# Tuning a minibinder against a Streptomyces DUF3558 protein

A tyrosine sits on a β-strand in the binding site of this target, a DUF3558 domain-containing protein from Streptomyces marincola. Around it lie threonines, acidic side chains, hydrophobic patches and a helix bearing a histidine.

Target sequence: MTAYRSFSRSGAPILLGLAVLLTACSGDDTNYAIPAEICETAIAPETLQVLLPPGDEFEAASAPVSTTVTCEVSIDSRLYIDITGYAVVGALDPSEHARALQLENSVEENWGVGMPAVLADKGALVSLPCGAGDGTDAMLVQILVIGDHVPENERRQRVTDFTRSYVTGLAEQLDCDARPASAGPT

The starting binder had 65 residues, with an N-terminal loop and its first and third helices facing the site.

Starting sequence: MFLVIDDPELGLEIFSRAYELFEEQGDDADFDEIFDRVKKEYPDADEEFIRFLIKNAYKAILANQ

Predicted structure:
Amino acid sequence: MTAYRSFSRSGAPILLGLAVLLTACSGDDTNYAIPAEICETAIAPETLQVLLPPGDEFEAASAPVSTTVTCEVSIDSRLYIDITGYAVVGALDPSEHARALQLENSVEENWGVGMPAVLADKGALVSLPCGAGDGTDAMLVQILVIGDHVPENERRQRVTDFTRSYVTGLAEQLDCDARPASAGPT
Amino acid sequence: MFLVIDDPELGLEIFSRAYELFEEQGDDADFDEIFDRVKKEYPDADEEFIRFLIKNAYKAILANQ
Repeated sequence: MTAYRSFSRSGAPILLGLAVLLTACSGDDTNYAIPAEICETAIAPETLQVLLPPGDEFEAASAPVSTTVTCEVSIDSRLYIDITGYAVVGALDPSEHARALQLENSVEENWGVGMPAVLADKGALVSLPCGAGDGTDAMLVQILVIGDHVPENERRQRVTDFTRSYVTGLAEQLDCDARPASAGPT
Repeated sequence: MFLVIDDPELGLEIFSRAYELFEEQGDDADFDEIFDRVKKEYPDADEEFIRFLIKNAYKAILANQ
């Protein structure tokens, strides 16, 4: 109980000081900081920052007792990023699943051997050739970006940048050598 | 234990059916009712597999709003 109240009255932790620098009387307040790790996966915080709205409270949480990789990112208790990874046997072309998700303005990219990606305005699907250590061969990583706060002309690029960052961190977490290759021109 | 997808055509079919049901019900969607309908239509499918796909379909609905 007291820790929540003490957190709000504690002297300026470095993270709170950074939030002050972002609010030069623009009228939109971002009063949270993005950690370098979400749901045990390392990320580049700047790639996540640009997908999230202004607000006060950042939360990244996994579903309890999950049999899949999950990470739900919320601002002020509203979901904005949903990440689901699940193991597959063999190879799965993400384009069929992307069509079922009805992701608009999608493009297909090849992120290296065995790593096809579908990148869209509202999300991404990547087949990461990293098994879960249980006889599976790949992890289908699904990223969904919820809400209208990201400008349409920047949306797919921002989704792409975050997806590369997350998949890189996930591969490290899985002790897997696969990494997204340098993308060709978008 | 990871949820393993070893029948991707069935998975896509169930996902698509759940997505349709969420579109029909809109903001008043009832997860338990959707599960009951999907399970009746796919009685041999694993219940945890169905629930995963229904949750995934809902998240896709949210992303596409």

All structures and binding effects here were computed, and experiments might show otherwise. Each variant mutated the working design, the best binder up to that point.

## 1. L12F+S16Y

In the binder's first helix, L12 grazed target E96 and A100, and S16 grazed A100. The pair was predicted to leave binding about the same, and was not kept. F12 reached target L92, H97 and L140, while Y16 hydrogen-bonded to H97 and lay against A100. Binder F15 lost A100, so the larger rings may have traded one contact for another.

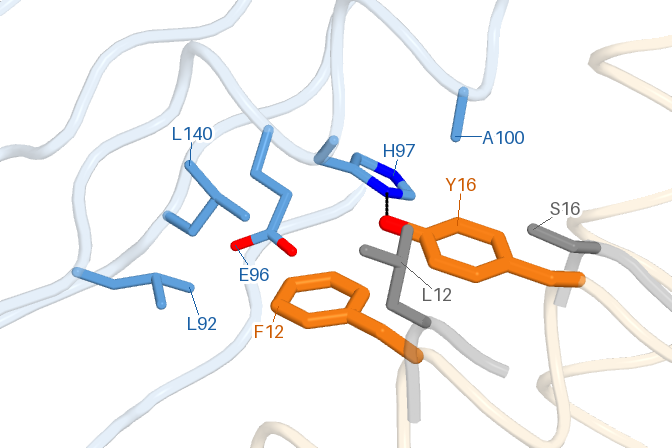
L12F+S16Y beside target L92, E96, H97, A100 and L140, with old side chains gray, new ones orange and target residues blue. Each close-up shows one of several predicted models, with close polar atoms joined by dashes; the discussion ignores those that don't recur across predictions.

## 2. E48Q+N56L

In the third helix, E48 brushed target T67, and N56 brushed T84, Y86 and Q142. Swapped into the working design, these mutations barely altered modelled binding and were set aside. L56 settled against the same residues, and Q48 made no lasting contact. Leucine apparently fitted this fairly polar patch without offering much advantage.

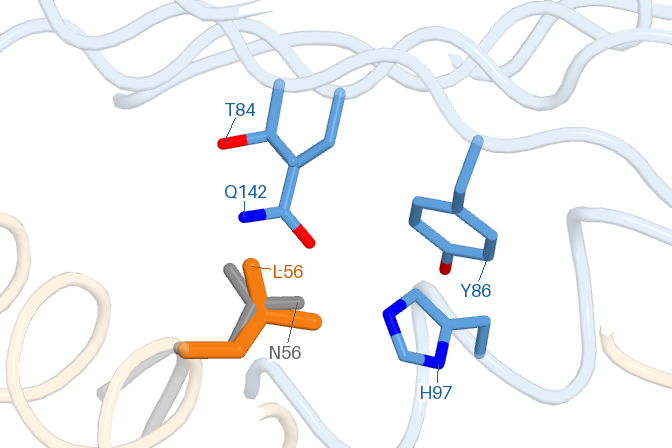
N56L with target T84, Y86, H97 and Q142.

## 3. I5E+A18I

Binder I5 rested on target Y86 and V88 and shared a backbone hydrogen bond with A87; A18 had no steady contact. The variant was a better predicted binder and became the working design.

The contacts hardly explain why. E5 sat near the like charge of target D134, I18 stayed off the target, and the loop lost several interactions. Binder F52 and K59 did gain target V65 and L79, respectively, but neither mutation can be credited alone.

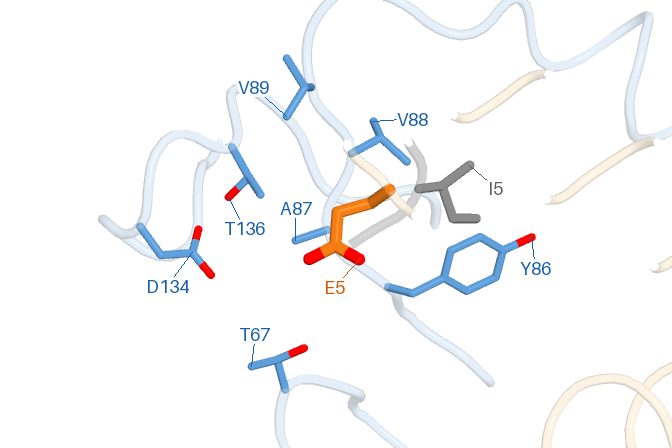
I5E with target T67, Y86, A87, V88, V89, D134 and T136.

## 4. F15H+F52Q

Binder F15 lay against target H97, A100 and L101, and F52 against V65, T68 and T84. Together the mutations strongly disfavored binding in the model and were dropped. No reliable pose emerged. Making both hydrophobic contacts polar probably removed too much buried greasy surface.

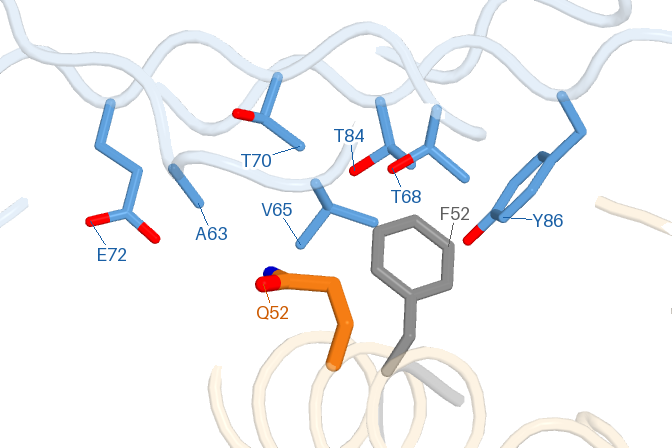
F52Q with target V65, T68, T70, E72, T84 and Y86.

## 5. E5A+N56E

Binder E5 was near target D134, and N56 now hydrogen-bonded to Q142. There was reason to expect weaker binding from this variant, so it was not kept. A5 only skimmed target V88 and V89. E56 hydrogen-bonded to T84 but brought its negative charge close to target D82, a plausible cost, though losing E5 may also have mattered.

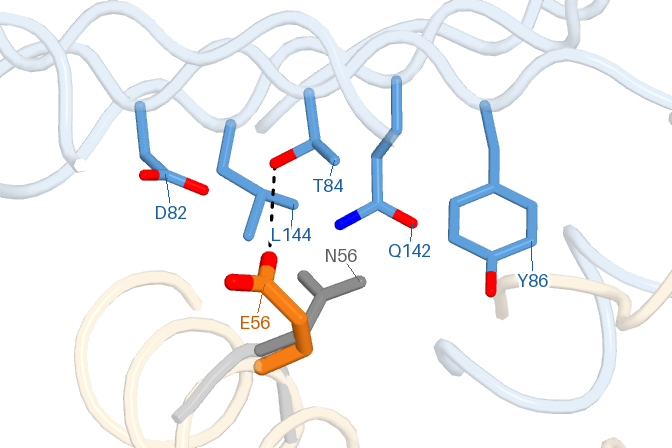
N56E with target D82, T84, Y86, Q142 and L144.

## 6. F52R+K59Q

Binder F52 covered target V65, T68 and T84, while K59 formed salt bridges with E72 and D82 and leaned on L79. The swap severely impaired predicted binding and was discarded. The binder had no dependable placement. Glutamine cannot supply lysine's charge, and arginine may be a poor substitute on a surface that had buried a phenyl ring.

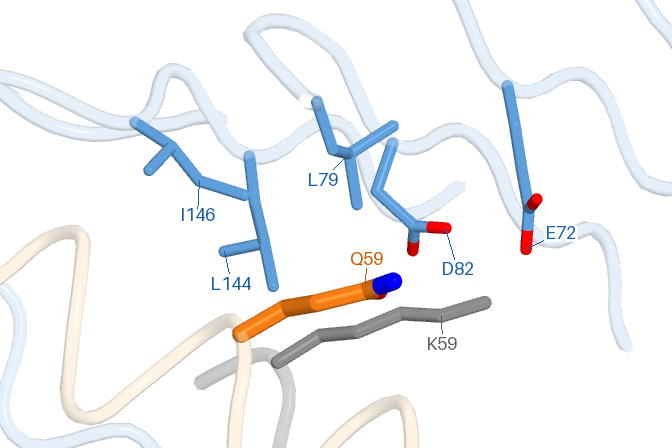
K59Q with target E72, L79, D82, L144 and I146.

## 7. Y19S+A63L

Binder Y19 rested on target Q102, and A63 lightly touched K122, L144, V145 and I146. This was a far poorer binder by prediction, and the working design stood. With no trustworthy pose, I could only suspect that serine left a gap or that leucine crowded a space suited to alanine.

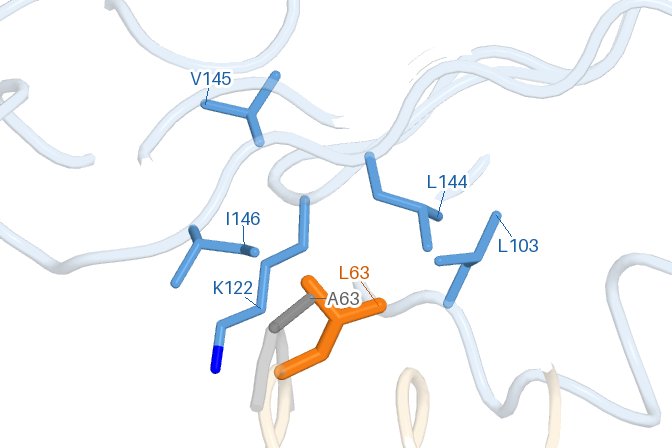
A63L with target L103, K122, L144, V145 and I146.

## 8. F15M

Binder F15 pressed against target H97, A100 and L101. Applied alone, F15M favored binding in the model and was carried forward.

M15 merely grazed target L101, but the pose shifted. Binder F2 gained target V69 and M139, and L3 recovered a backbone hydrogen bond with T67, while F52 lost V65 and K59 lost L79. A slimmer, flexible side chain perhaps let the loop seat better.

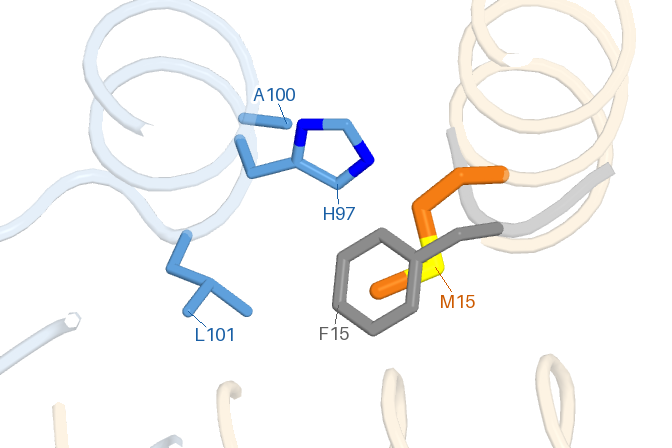
F15M with target H97, A100 and L101.

## 9. M1V+E48H

Binder M1 lay against target D134, and E48 now touched and hydrogen-bonded to T67. Much weaker binding was expected of this variant, which was rejected. V1 scarcely reached target T67, and H48 held no contact. The loop also lost its hold on the target: F2 left V69, and the hydrogen bonds from L3 to T67 and E5 to H97 disappeared. Losing the carboxylate at 48 may have helped loosen this end.

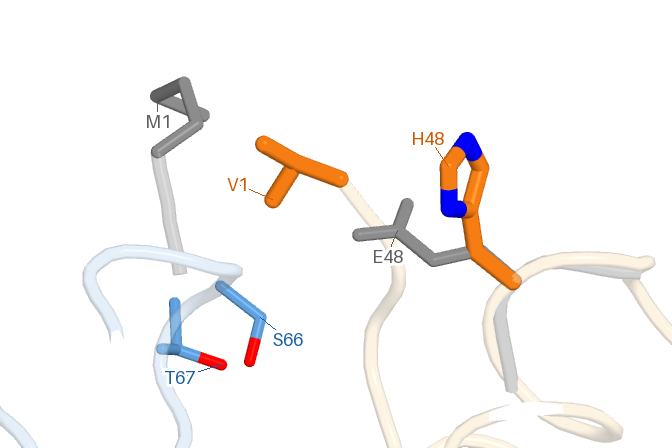
M1V+E48H near target S66 and T67, with the old binder laid onto the new pose.

## 10. L12T+L62I

Binder L12 sat against target E96 and H97, and L62 just reached I146. These mutations badly damaged modelled binding and were not retained. No convincing pose was found. Threonine is shorter and more polar than leucine, and both replacements are β-branched, which helices tend to dislike; this variant alone could not separate them.

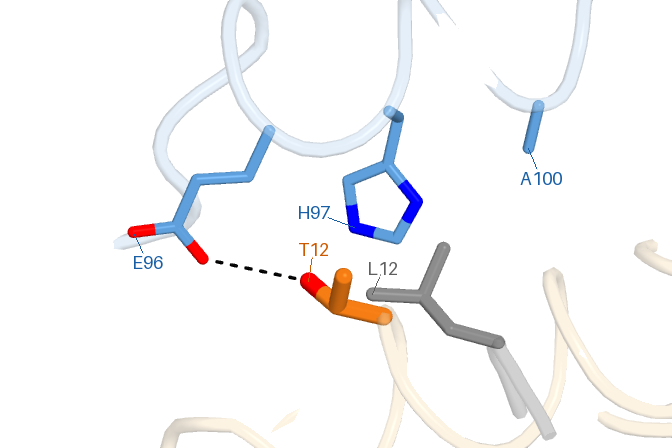
L12T with target E96, H97 and A100.

## 11. M1Q+K59R

Binder M1 contacted target D134, and K59 bridged E72 and D82. The result was a better predicted binder, adopted as the working design.

R59 kept the salt bridges and added target L79, while Q1 only brushed T67. Binder K55 gained a salt bridge to target E72, and L62 closed onto I146. Arginine's broad guanidinium plausibly suited the neighboring carboxylates, although M1Q may have contributed.

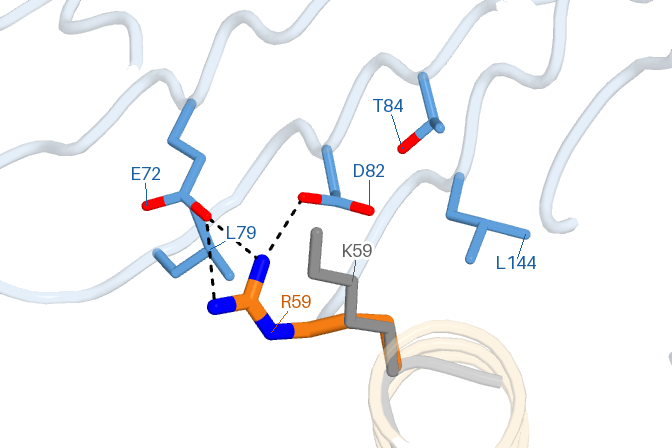
K59R with target E72, L79, D82, T84 and L144.

## 12. F2M+L12F

Binder F2 nestled among target T68, V69 and M139, and L12 lay on E96 and H97. The pair heavily disfavored computed binding and was dropped. The complex could not be modelled reliably. L12F had been tolerated in variant 1, which cast suspicion on losing the ring at position 2, though that was with S16Y and before the pose shifted.

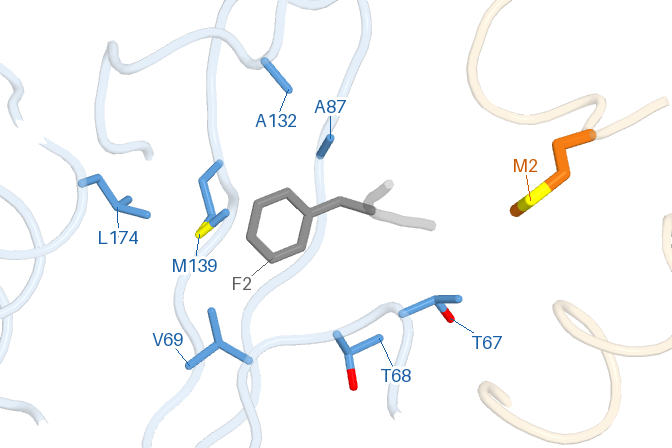
F2M with target T68, V69, A87, M139 and L174, the variant laid onto the earlier design's pose.

## 13. F2I+L62R

Binder F2 occupied that same patch, and L62 rested on target I146. There was reason to expect far weaker binding, and the working design was unchanged. Again no pose was credible. A second loss on replacing F2 suggested that its ring mattered, but putting a charge against target I146 could also have been responsible.

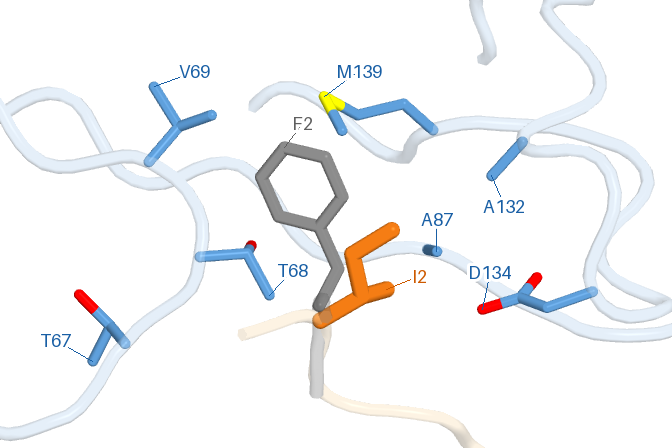
F2I with target T67, T68, V69, A87, A132 and M139.

## 14. F52M+L62I

Binder F52 lay across target T68, T84 and Y86, and L62 on I146. Swapped in, the mutations boosted predicted binding and were kept.

M52 retained target T84 and Y86 but gave up T68, and I62 still met I146. No new contact explained the gain, though flexible methionine may have fitted the strand more comfortably. Tolerance of L62I here made L12T the likelier problem in variant 10.

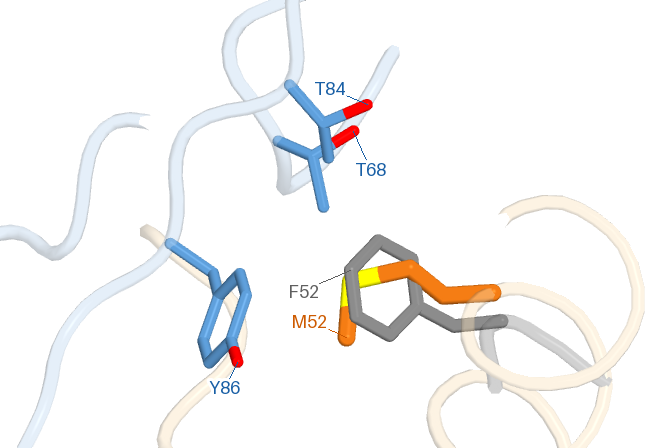
F52M with target T68, T84 and Y86.

## 15. L3I+E5I

Binder L3 touched target T67 and T68, with backbone hydrogen bonds to T67 and A87. E5 lay on target Y86, paired its backbone with A87 and V89, and hydrogen-bonded to H97. The variant was a much poorer binder in the model and was rejected.

I3 preserved leucine's contacts. I5 kept the backbone bonds and added target V88, but could not hydrogen-bond to H97, a possible cause. Binder F2 also traded target L174 for A132, and M52 lost T84.

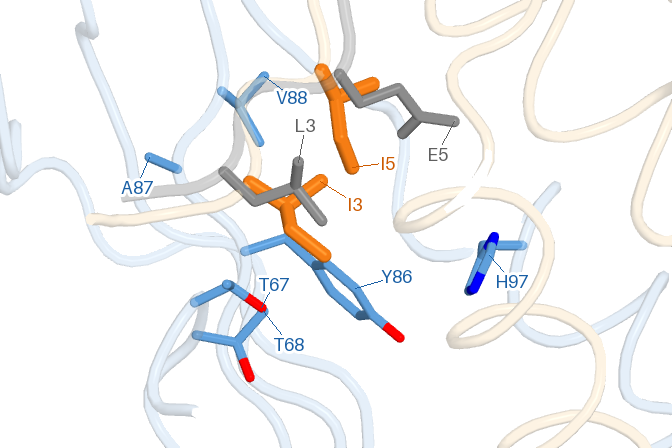
L3I+E5I with target T67, T68, Y86, A87, V88 and H97.

## 16. E5I+K55R

Binder E5 held its contacts with target Y86, A87, V89 and H97, and K55 formed a salt bridge with E72. This combination sharply disfavored predicted binding and was not kept.

R55 added a salt bridge to target D82 and a hydrogen bond to T84, yet the bond to H97 vanished and binder M52 again left T84. E5I was common to this variant and the previous one, so I inferred that the glutamate mattered, although it was never changed alone.

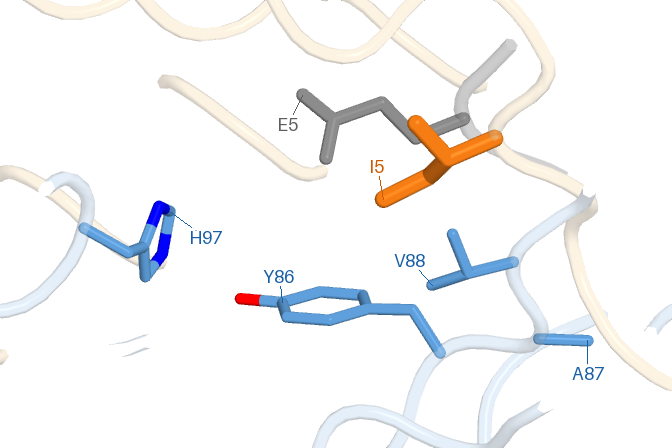
E5I with target Y86, A87, V88 and H97.

## The final design

The best design was variant 14, carrying M1Q+I5E+F15M+A18I+F52M+K59R+L62I. It was predicted to bind far better than the starting design, with a confidently modelled interface.

Final sequence: QFLVEDDPELGLEIMSRIYELFEEQGDDADFDEIFDRVKKEYPDADEEFIRMLIKNAYRAIIANQ

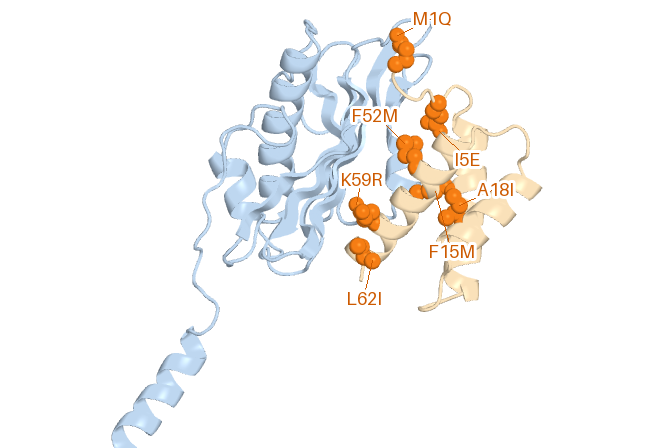
The final complex, with the target pale blue, the binder pale orange and side chains that differ from the start shown as orange spheres.

## What this target wants

The predictions favor a binder loop whose backbone, at positions 3 and 5, pairs with target T67, A87 and V89. They support phenylalanine at 2, against target T68, V69, M139 and L174, and glutamate at 5, reaching H97. In the first helix they favor leucine at 12 against target E96 and H97, and methionine over phenylalanine at 15, the only mutation tested alone.

In the third helix they favor glutamate at 48 beside target T67, a hydrophobic residue such as methionine at 52 over T84 and Y86, and positive charges at 55 and 59 facing E72 and D82. An aliphatic residue at 62 and alanine at 63 suit target I146.

Judging from paired mutations, the models argue against polar residues at 12 or 52, an acid near target D82, an uncharged residue at 59, and replacing binder F2 or E5. Extra contacts alone did not reliably improve predicted binding.